Target, a Rieske domain-containing protein from Bacteroidota: MSNRLLLILTTVVLTLGSWQCRKKNDQIPLVSVNITMNINEPQFFDLSAVGGWVYVTGGSRGIIVYRNNLNEFSAYDRHAPFNVDEECQVKVTEDNVIIEDPCSGSQWLIIDGSLLQGPAGRSLQSYSTTFSDPILHIYN

Starting antibody Fv, numbered sequentially along each chain: VH: EVQLVESGGGLMRPGGSLKLSCAASGFLFKYYFMSWVRQTPEKRLEWVAYITALGGDTYYADTEKGRFTISRDNAKNTLYLQLSSLKIEDTAMYYCVRTSGGKYTIEYWGQGTSVTVSS VL: DIKMTQSPSSMYASLGERVTFTCKASQDIRYGLSWFQQRPGKSPKTLIYRADKLKDGVPSRFSGSGSGQDYSLTISSLEYEDMGVYFCLQVSLVSWTFGGGTKLELK

Co-folded model of the target and the binder:
């Protein structure tokens, strides 16, 4: 192998390796979300209190719905935004304050989906909400 | 270990003002709902106010009629209750408590600080 | 607004007895109910939340039950340390209401 051909192959391998590392994607799959809920239904009872939450079907790996106050709700996809291809499903811990990825140990705050503890490097994917009591609409 | 220690109670005249404090330790204070509950001389428990995590929202019992203000200093791990326009019926032991909307309960109770309002 | 009624205001029981406390809400509160114990001279202590969930560190002789408007706290076998006043609490979005309490005294 000539020194030029070896140098070119080494440069290509290094740039591909760097490009591959830089392209590690922690973005979850973007799916259509259009959910309408009547929060007075029995399965949504835990939304009757500020700080209450429920799991609902939807999004990539399910959705956490959380009541911030009388008029405001937050909604997050349960697909962990770390090692996305493993499809790990985040869960609310027993204290109702922390959302945790059981695969990586990453943690987020339920109040706004913000990152509390790595190895993840971004917030949970959130969805838009509108509320006209008792109808909650979750969408993107 | 969760600890809640109230202070700032005392003897007051009607119309006076007083600021209660609650020092919190053993948990990440700023991420938890906090509340004040009082116990009257007749031993009845009454909810006074609560404040959400980070201090986003406040809620008050109708009985205080806008005379009290709940607040928190998350850097100092301290909960406050500003009592104003005090009345004799505000005489009570005031408890700082950690609460959970998702559990529909009070998780931890403080030791209490006594407020006496008399003429 | 929601009223919480506890009756009777006091009761007497012997060690080892099964004791049941009751709490009635003026409307359906959908398991939004807690139970508290206050021993003489002490702050209240949480026993039960969400009607039937035992708080960590509370002895298993305590249990809660009920739904809708009618709720109960049971001590399966009364111990001396269980003397005190028992309160219920309902939690809603904008108001919290305690029951008047039931004092438990040794026979």
């Amino acid at each position: 192998m000539s020194n030029r051909l070896l140098l070119i192959l080494t440069t290509v391998v290094l740039t591909l390796g760097s490009w591959q590392c830089r392209k590690k994607n922690d973005q979850i799959p973007l799916v259509s979300v259009n959910i309408t809920m009547n929060i007075n239904e029995p399965q949504f009872f835990d939304l009757s209190a500020v700080g209450g939450w429920v799991y609902v079907t939807g999004g990539s790996r399910g959705i956490i719905v959380y009541r911030n106050n009388l008029n405001e709700f937050s909604a997050y996809d349960r697909h962990a935004p770390f090692n996305v291809d493993e499809e790990c499903q985040v869960k609310v811990t027993e204290d109702n304050v922390i959302i945790e990825d059981p695969c990586s140990g990453s943690q987020w705050l339920i109040i706004d989906g913000s990152l509390l503890q790595g190895p993840a490097g971004r917030s949970l994917q959130s969805y838009s909400t509108t509320f006209s009591d008792p109808i909650l609409h979750i969408y993107n | 270990e969760v600890q809640l220690v109230e202070s700032g109670g005392g003897l007051m005249r009607p119309g006076g003002s007083l600021k209660l404090s609650c020092a919190a330790s053993g948990f990440l204070f700023k991420y938890y709902f906090m509340s004040w509950v009082r116990q009257t001389p007749e031993k009845r428990l009454e909810w006074v106010a609560y404040i959400t995590a980070l201090g986003g929202d406040t809620y008050y019992a109708d009985t205080e009629k806008g005379r009290f203000t709940i607040s928190r200093d998350n850097a100092k791990n301290t909960l406050y209750l500003q009592l104003s326009s005090l009345k004799i019926e505000d005489t009570a032991m005031y408890y700082c408590v950690r609460t959970s909307g998702g559990k529909y309960t009070i998780e931890y109770w403080g030791q209490g600080t006594s407020v006496t309002v008399s003429s | 607004d929601i009223k919480m009624t506890q009756s009777p205001s006091s009761m007497y029981a012997s060690l080892g007895e099964r004791v049941t406390f009751t709490c009635k809400a003026s409307q359906d509160i959908r398991y939004g109910l807690s139970w508290f114990q206050q021993r003489p001279g002490k702050s209240p202590k949480t026993l039960i939340y969400r009607a039937d969930k035992l708080k960590d560190g509370v002895p298993s002789r305590f249990s809660g039950s009920g739904s809708g408007q009618d709720y109960s706290l049971t001590i399966s076998s009364l111990e001396y340390e269980d003397m005190g006043v028992y309160f219920c609490l309902q939690v809603s979005l904008v108001s919290w209401t305690f029951g008047g309490g039931t004092k438990l005294e040794l026979k």

All structures, and all verdicts on whether binding rises, falls or holds, are computed rather than measured.

## Round 1: heavy K103D/light V91L

Heavy K103 grazes target E94 and N96, while light V91 has no lasting contact. With both changes, binding is expected to increase over the starting design.

Heavy D103 hydrogen-bonds to target N96, and light L91 just reaches target A49. Heavy Y104 and light Y31 also gain contacts with target D46. The new bonds may explain the gain, though neither change is tested alone. This variant becomes the reference, the design that further changes build on.

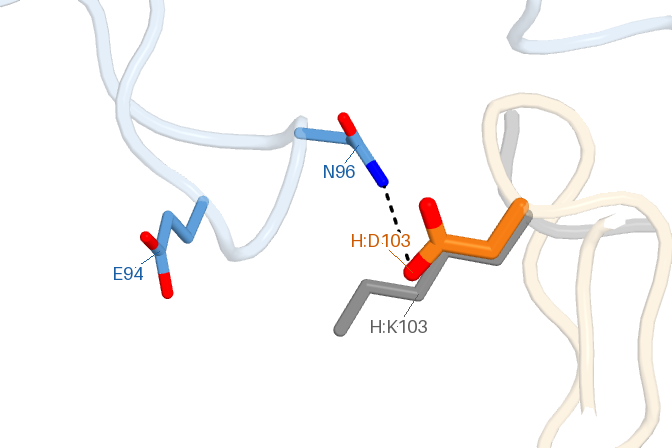
Heavy K103D beside target E94 and N96, with the old side chain gray, the new one orange and target residues blue. Here and below, any dashes link polar atoms that lie close in one sampled model; the text follows the consensus of the predictions, so the two can differ.

## Round 2: heavy S100N

Heavy S100, in CDR-H3, hydrogen-bonds to target N96. Carrying S100N, the antibody is predicted to bind better than the reference.

Asparagine keeps that bond, rests against target N96 and adds a bond to the backbone of target D95. Its longer amide side chain probably suits this polar loop by reaching a second partner. The change is kept.

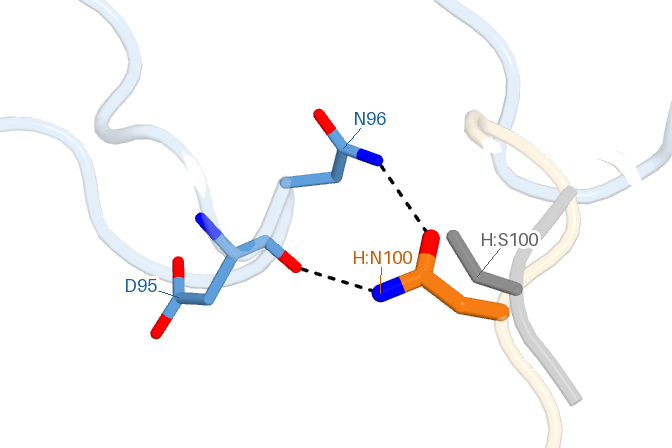
Heavy S100N with target D95 and N96.

## Round 3: heavy Y50W/light Y31F

Heavy Y50 skims target V50. Light Y31 lies against target F45 and D46, hydrogen-bonding to the latter. In this variant, the modelled interaction is weakened.

Tryptophan sits more fully on target V50, but phenylalanine holds no stable contact. The missing hydroxyl may have anchored the light-chain ring. The reference stands.

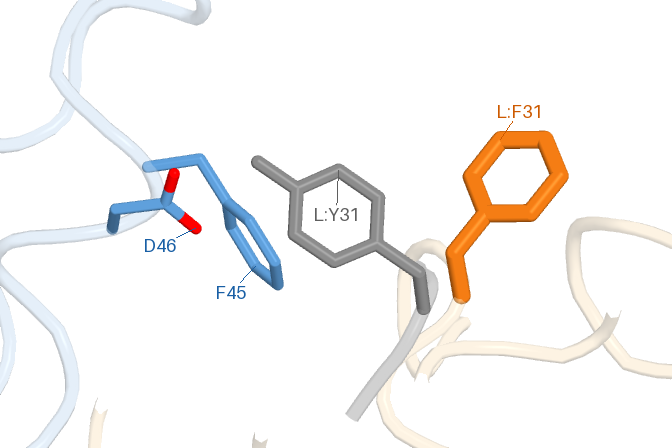
Light Y31F with target F45 and D46.

## Round 4: heavy Y104S/light Y31R

Both tyrosines contact target F45 and hydrogen-bond to target D46. Heavy Y104 also covers target A49 and bonds to the F45 backbone. The variant's predicted engagement fades sharply.

Serine only brushes target A49, and arginine finds no steady partner. Removing both rings probably leaves this helical patch uncovered. Neither change is kept.

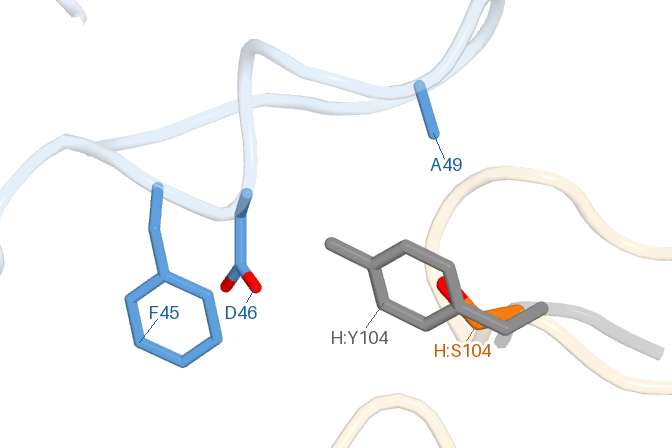
Heavy Y104S with target F45, D46 and A49.

## Round 5: heavy Y104D/light R50K

Heavy Y104 spans target F45, D46 and A49, and light R50 forms a salt bridge with D46. In silico, affinity declines steeply relative to the reference.

Lysine preserves the bridge, whereas aspartate gives up the ring's contacts and brings negative charge close to target D46. Lost packing and repulsion at heavy 104 are the likelier causes. The pair is dropped.

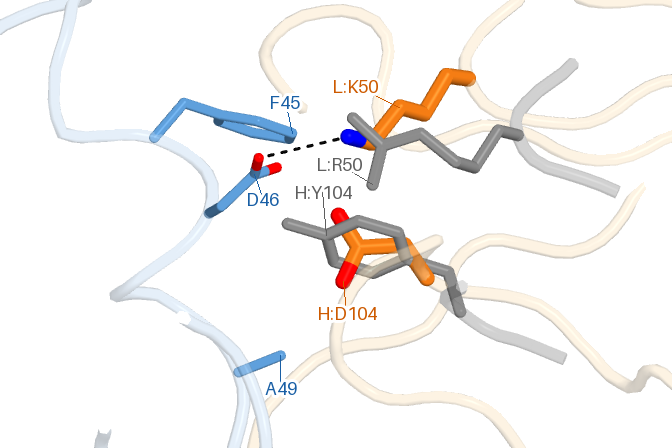
Heavy Y104D/light R50K with target F45, D46 and A49.

## Round 6: light G32A/W96L

Light G32, in CDR-L1, barely reaches target F45, and light W96, in CDR-L3, has no stable target contact. For binding, the pair is predicted to be beneficial.

Alanine's methyl group settles against target F45, plausibly filling a small hydrophobic gap. Light L96 stays off the target but may reshape its loop: light L93 gains a backbone hydrogen bond with target V50 while leaving target R67, and light V94 now also meets V50. Both changes enter the reference.

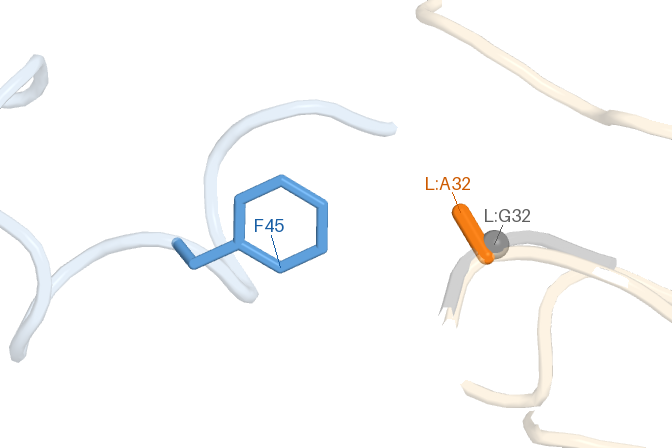
Light G32A with target F45.

## Round 7: heavy Y31I/G102L

Heavy Y31 rests on target L109 and L116, and heavy G102 grazes target G51, G52 and N96. Binding is expected to fall far below that of the reference.

Isoleucine contacts target V97, L109 and I111, and leucine contacts target D46, G52, W53 and N96. However, heavy N100 loses its bond to target D95, and heavy D103 its bond to target N96. The added hydrophobic bulk seems to disrupt more valuable polar contacts. The reference stays.

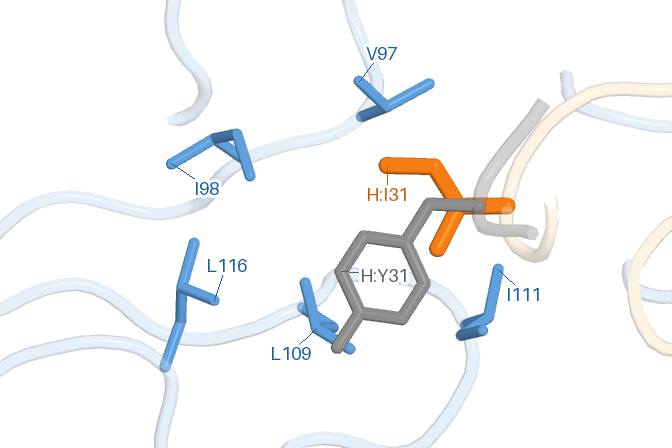
Heavy Y31I with target V97, L109, I111 and L116.

## Round 8: heavy G101L

Heavy G101 lightly touches the target stretch from A49 to G52. Carrying G101L, the antibody is predicted to bind worse than the reference.

Leucine presses on target V50, but heavy Y104 and light R30 lose their bonds to the backbones of target F45 and P42, respectively. There is probably too little room for a side chain without shifting its neighbours. Glycine stays.

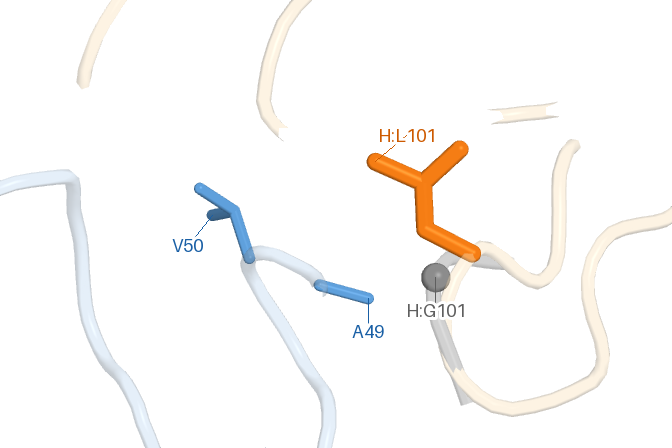
Heavy G101L with target A49 and V50.

## Round 9: heavy F33L/G102N

Heavy F33 covers target V50 and G51, while heavy G102 skims target G51, G52 and N96. In this variant, the computed interaction is roughly preserved.

Leucine retains only faint contact. Asparagine fits against target G52, W53 and N96 and bonds to the W53 backbone. A loss at one site may cancel a gain at the other. The reference is unchanged.

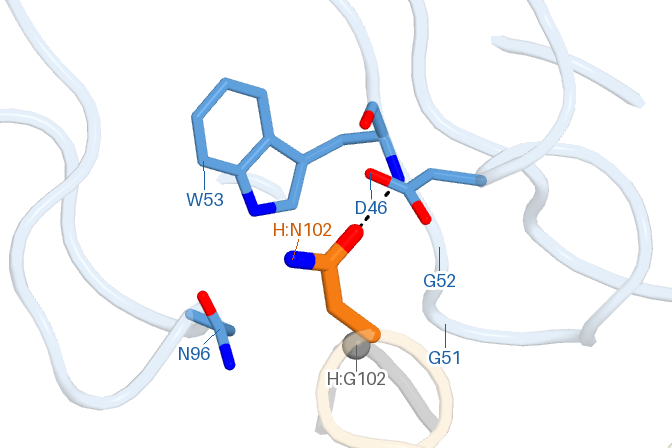
Heavy G102N with target G51, G52, W53 and N96.

## Round 10: heavy Y50D/light R50F

Heavy Y50 brushes target V50, and light R50 pairs with the charge of target D46. Predicted engagement drops sharply.

Neither new residue keeps a steady contact, and light Y31 loses its packing against target F45 and D46. The broken salt bridge is a likely cause, although a new charge near hydrophobic target V50 could also cost. Both changes are discarded.

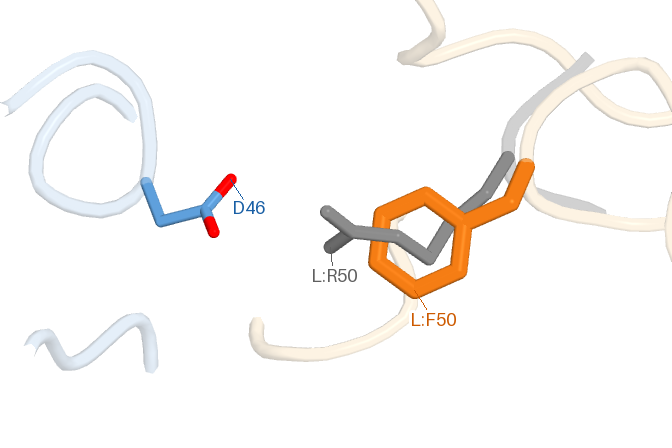
Light R50F with target D46.

## Round 11: heavy D103E/light S92D

Heavy D103 hydrogen-bonds to target N96, and light S92 just meets target S48. In silico, affinity declines relative to the reference.

Both contacts survive, so they do not explain the result. The pair is not kept.

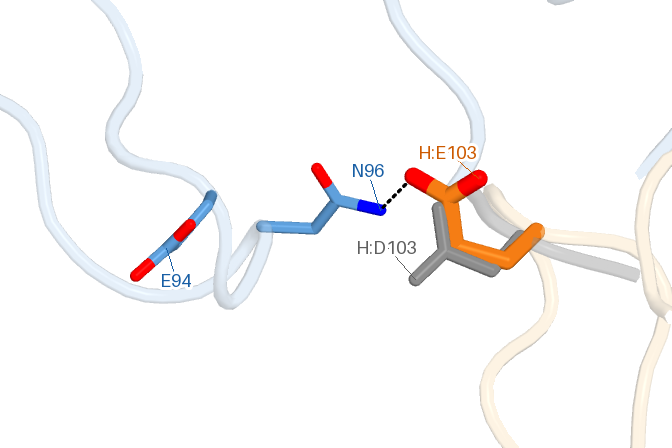
Heavy D103E with target E94 and N96.

## Round 12: heavy L54F/light Y31N

Heavy L54 grazes target I111, while light Y31 holds target F45 and D46. The pair is predicted to harm binding.

Phenylalanine lies against target L109 and I111, but asparagine loses the tyrosine's contacts. Extra packing from CDR-H2 apparently cannot repay that loss. The reference holds.

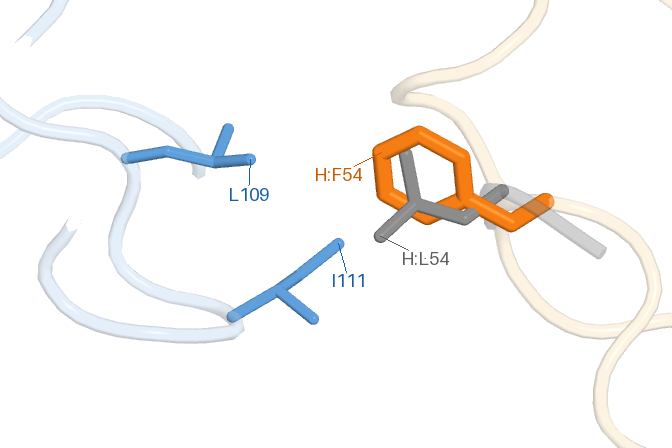
Heavy L54F with target L109 and I111.

## Round 13: heavy Y31W/G102K

Heavy Y31 sits on target L109 and L116, and heavy G102 lies near target G51, G52 and N96. Binding is expected to stay about level with the reference.

Tryptophan covers the same two leucines. Lysine adds a salt bridge to target D46 and a bond to the target W53 backbone. The cost of immobilizing a flexible, charged side chain and stripping its water may offset these gains. Neither change is adopted.

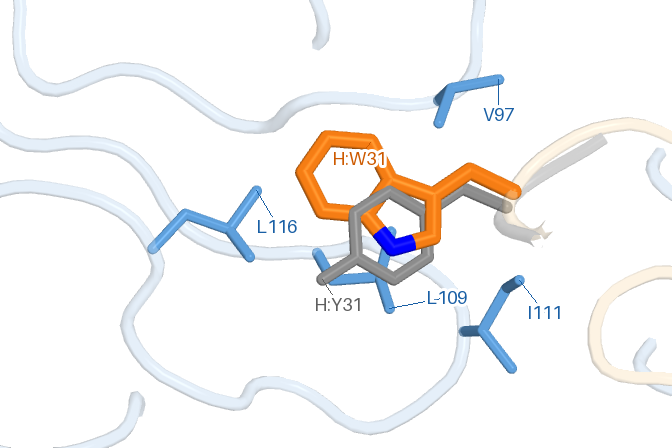
Heavy Y31W with target V97, L109, I111 and L116.

## Round 14: heavy Y32N/G102D

Heavy Y32 hydrogen-bonds to target D95 and leans on target V97. Heavy G102 brushes target G51, G52 and N96. The variant's predicted engagement fades greatly.

Its position on the target cannot be modelled reliably, so the new contacts are unknown. Losing the tyrosine and adding an acid near an acidic surface are both possible causes. The reference remains.

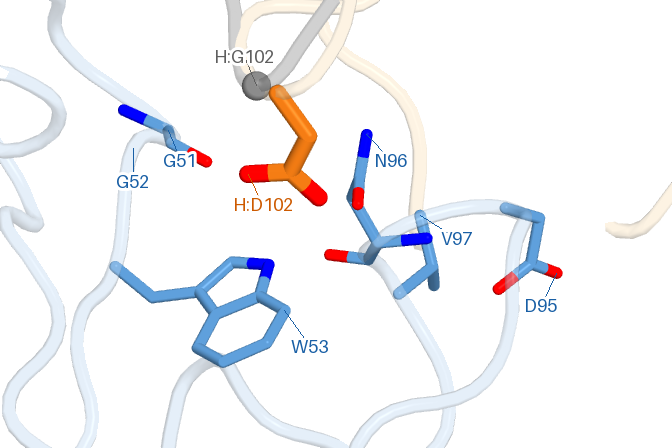
Heavy G102D, with the variant laid onto the earlier design's pose, near target G51, G52, W53, D95 and N96.

## Round 15: heavy Y59R/light L91K

Heavy Y59 rests against target L70, and light L91 skims target A49. Computed affinity falls far below that of the reference.

Arginine hardly reaches target L70, and lysine has no stable partner. Hydrogen bonds from heavy D57 to target N69 and from light L93 to target S48 also disappear. Charged groups probably suit these nonpolar spots poorly. The pair is dropped.

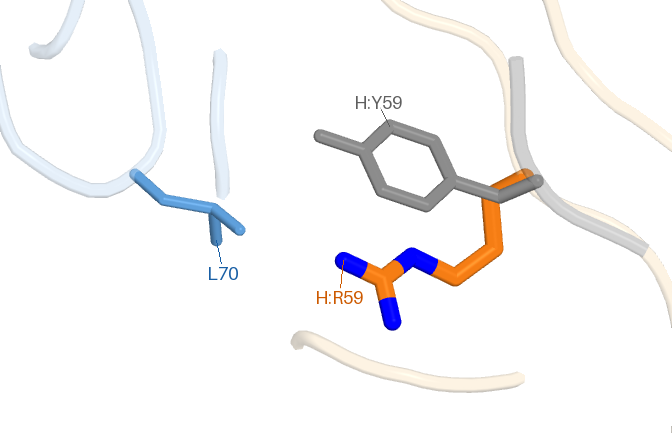
Heavy Y59R beside target L70, with the old binder laid onto the new pose.

## Round 16: heavy G101A/light Y31F

Heavy G101 grazes target A49 through G52, and light Y31 contacts target F45 and bonds to target D46. For binding, the changes are predicted to be harmful.

Phenylalanine keeps the ring's packing this time but cannot make the hydrogen bond. Alanine meets target G51, while heavy N100 loses its bond to target D95. Both the missing hydroxyl and crowding in CDR-H3 may contribute. Neither change is kept.

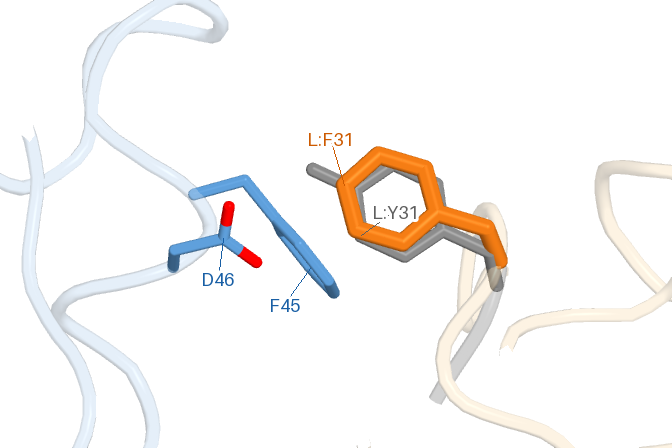
Light Y31F with target F45 and D46.

## The final design and what the predictions favor

The best design is the reference from round 6, carrying heavy S100N/K103D and light G32A/V91L/W96L. It is predicted to bind far better than the start, and its interface is modelled with confidence.

Final sequence: VH: EVQLVESGGGLMRPGGSLKLSCAASGFLFKYYFMSWVRQTPEKRLEWVAYITALGGDTYYADTEKGRFTISRDNAKNTLYLQLSSLKIEDTAMYYCVRTNGGDYTIEYWGQGTSVTVSS VL: DIKMTQSPSSMYASLGERVTFTCKASQDIRYALSWFQQRPGKSPKTLIYRADKLKDGVPSRFSGSGSGQDYSLTISSLEYEDMGVYFCLQLSLVSLTFGGGTKLELK

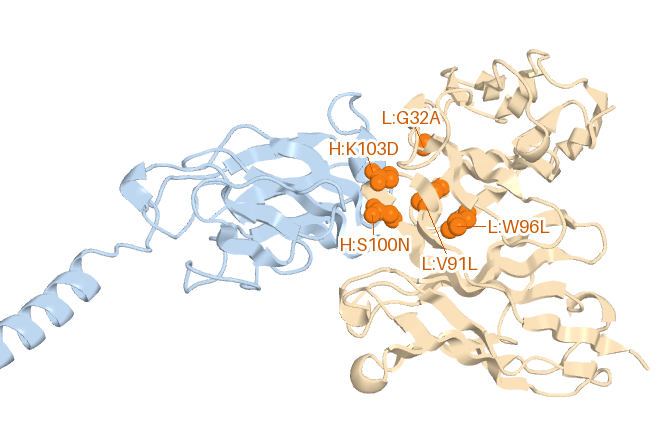
The final complex, with the target pale blue, the binder pale orange and side chains that differ from the start as orange spheres.

Around target F45 and D46, the predictions favor tyrosines at heavy 104 and light 31, each offering a ring and a hydroxyl, along with a positive charge at light 50 and a small alanine at light 32. At target D95 and N96, they favor hydrogen bonding from heavy Y32 and the compact heavy N100 and D103. The target's hydrophobic patches appear to suit aromatics at heavy 31, 33 and 59 and aliphatic residues at light 91, 93 and 94.

The predictions also favor glycine at heavy 101. Variants with asparagine or lysine at heavy 102 hold level, whereas those with leucine or aspartate fare far worse. Only heavy S100N and G101L are tested alone, so the other preferences are inferred from paired changes and modelled contacts. On that evidence, avoid replacing the contact tyrosines, putting an acid beside target D46, placing charges against nonpolar spots, or adding bulk at the expense of existing hydrogen bonds.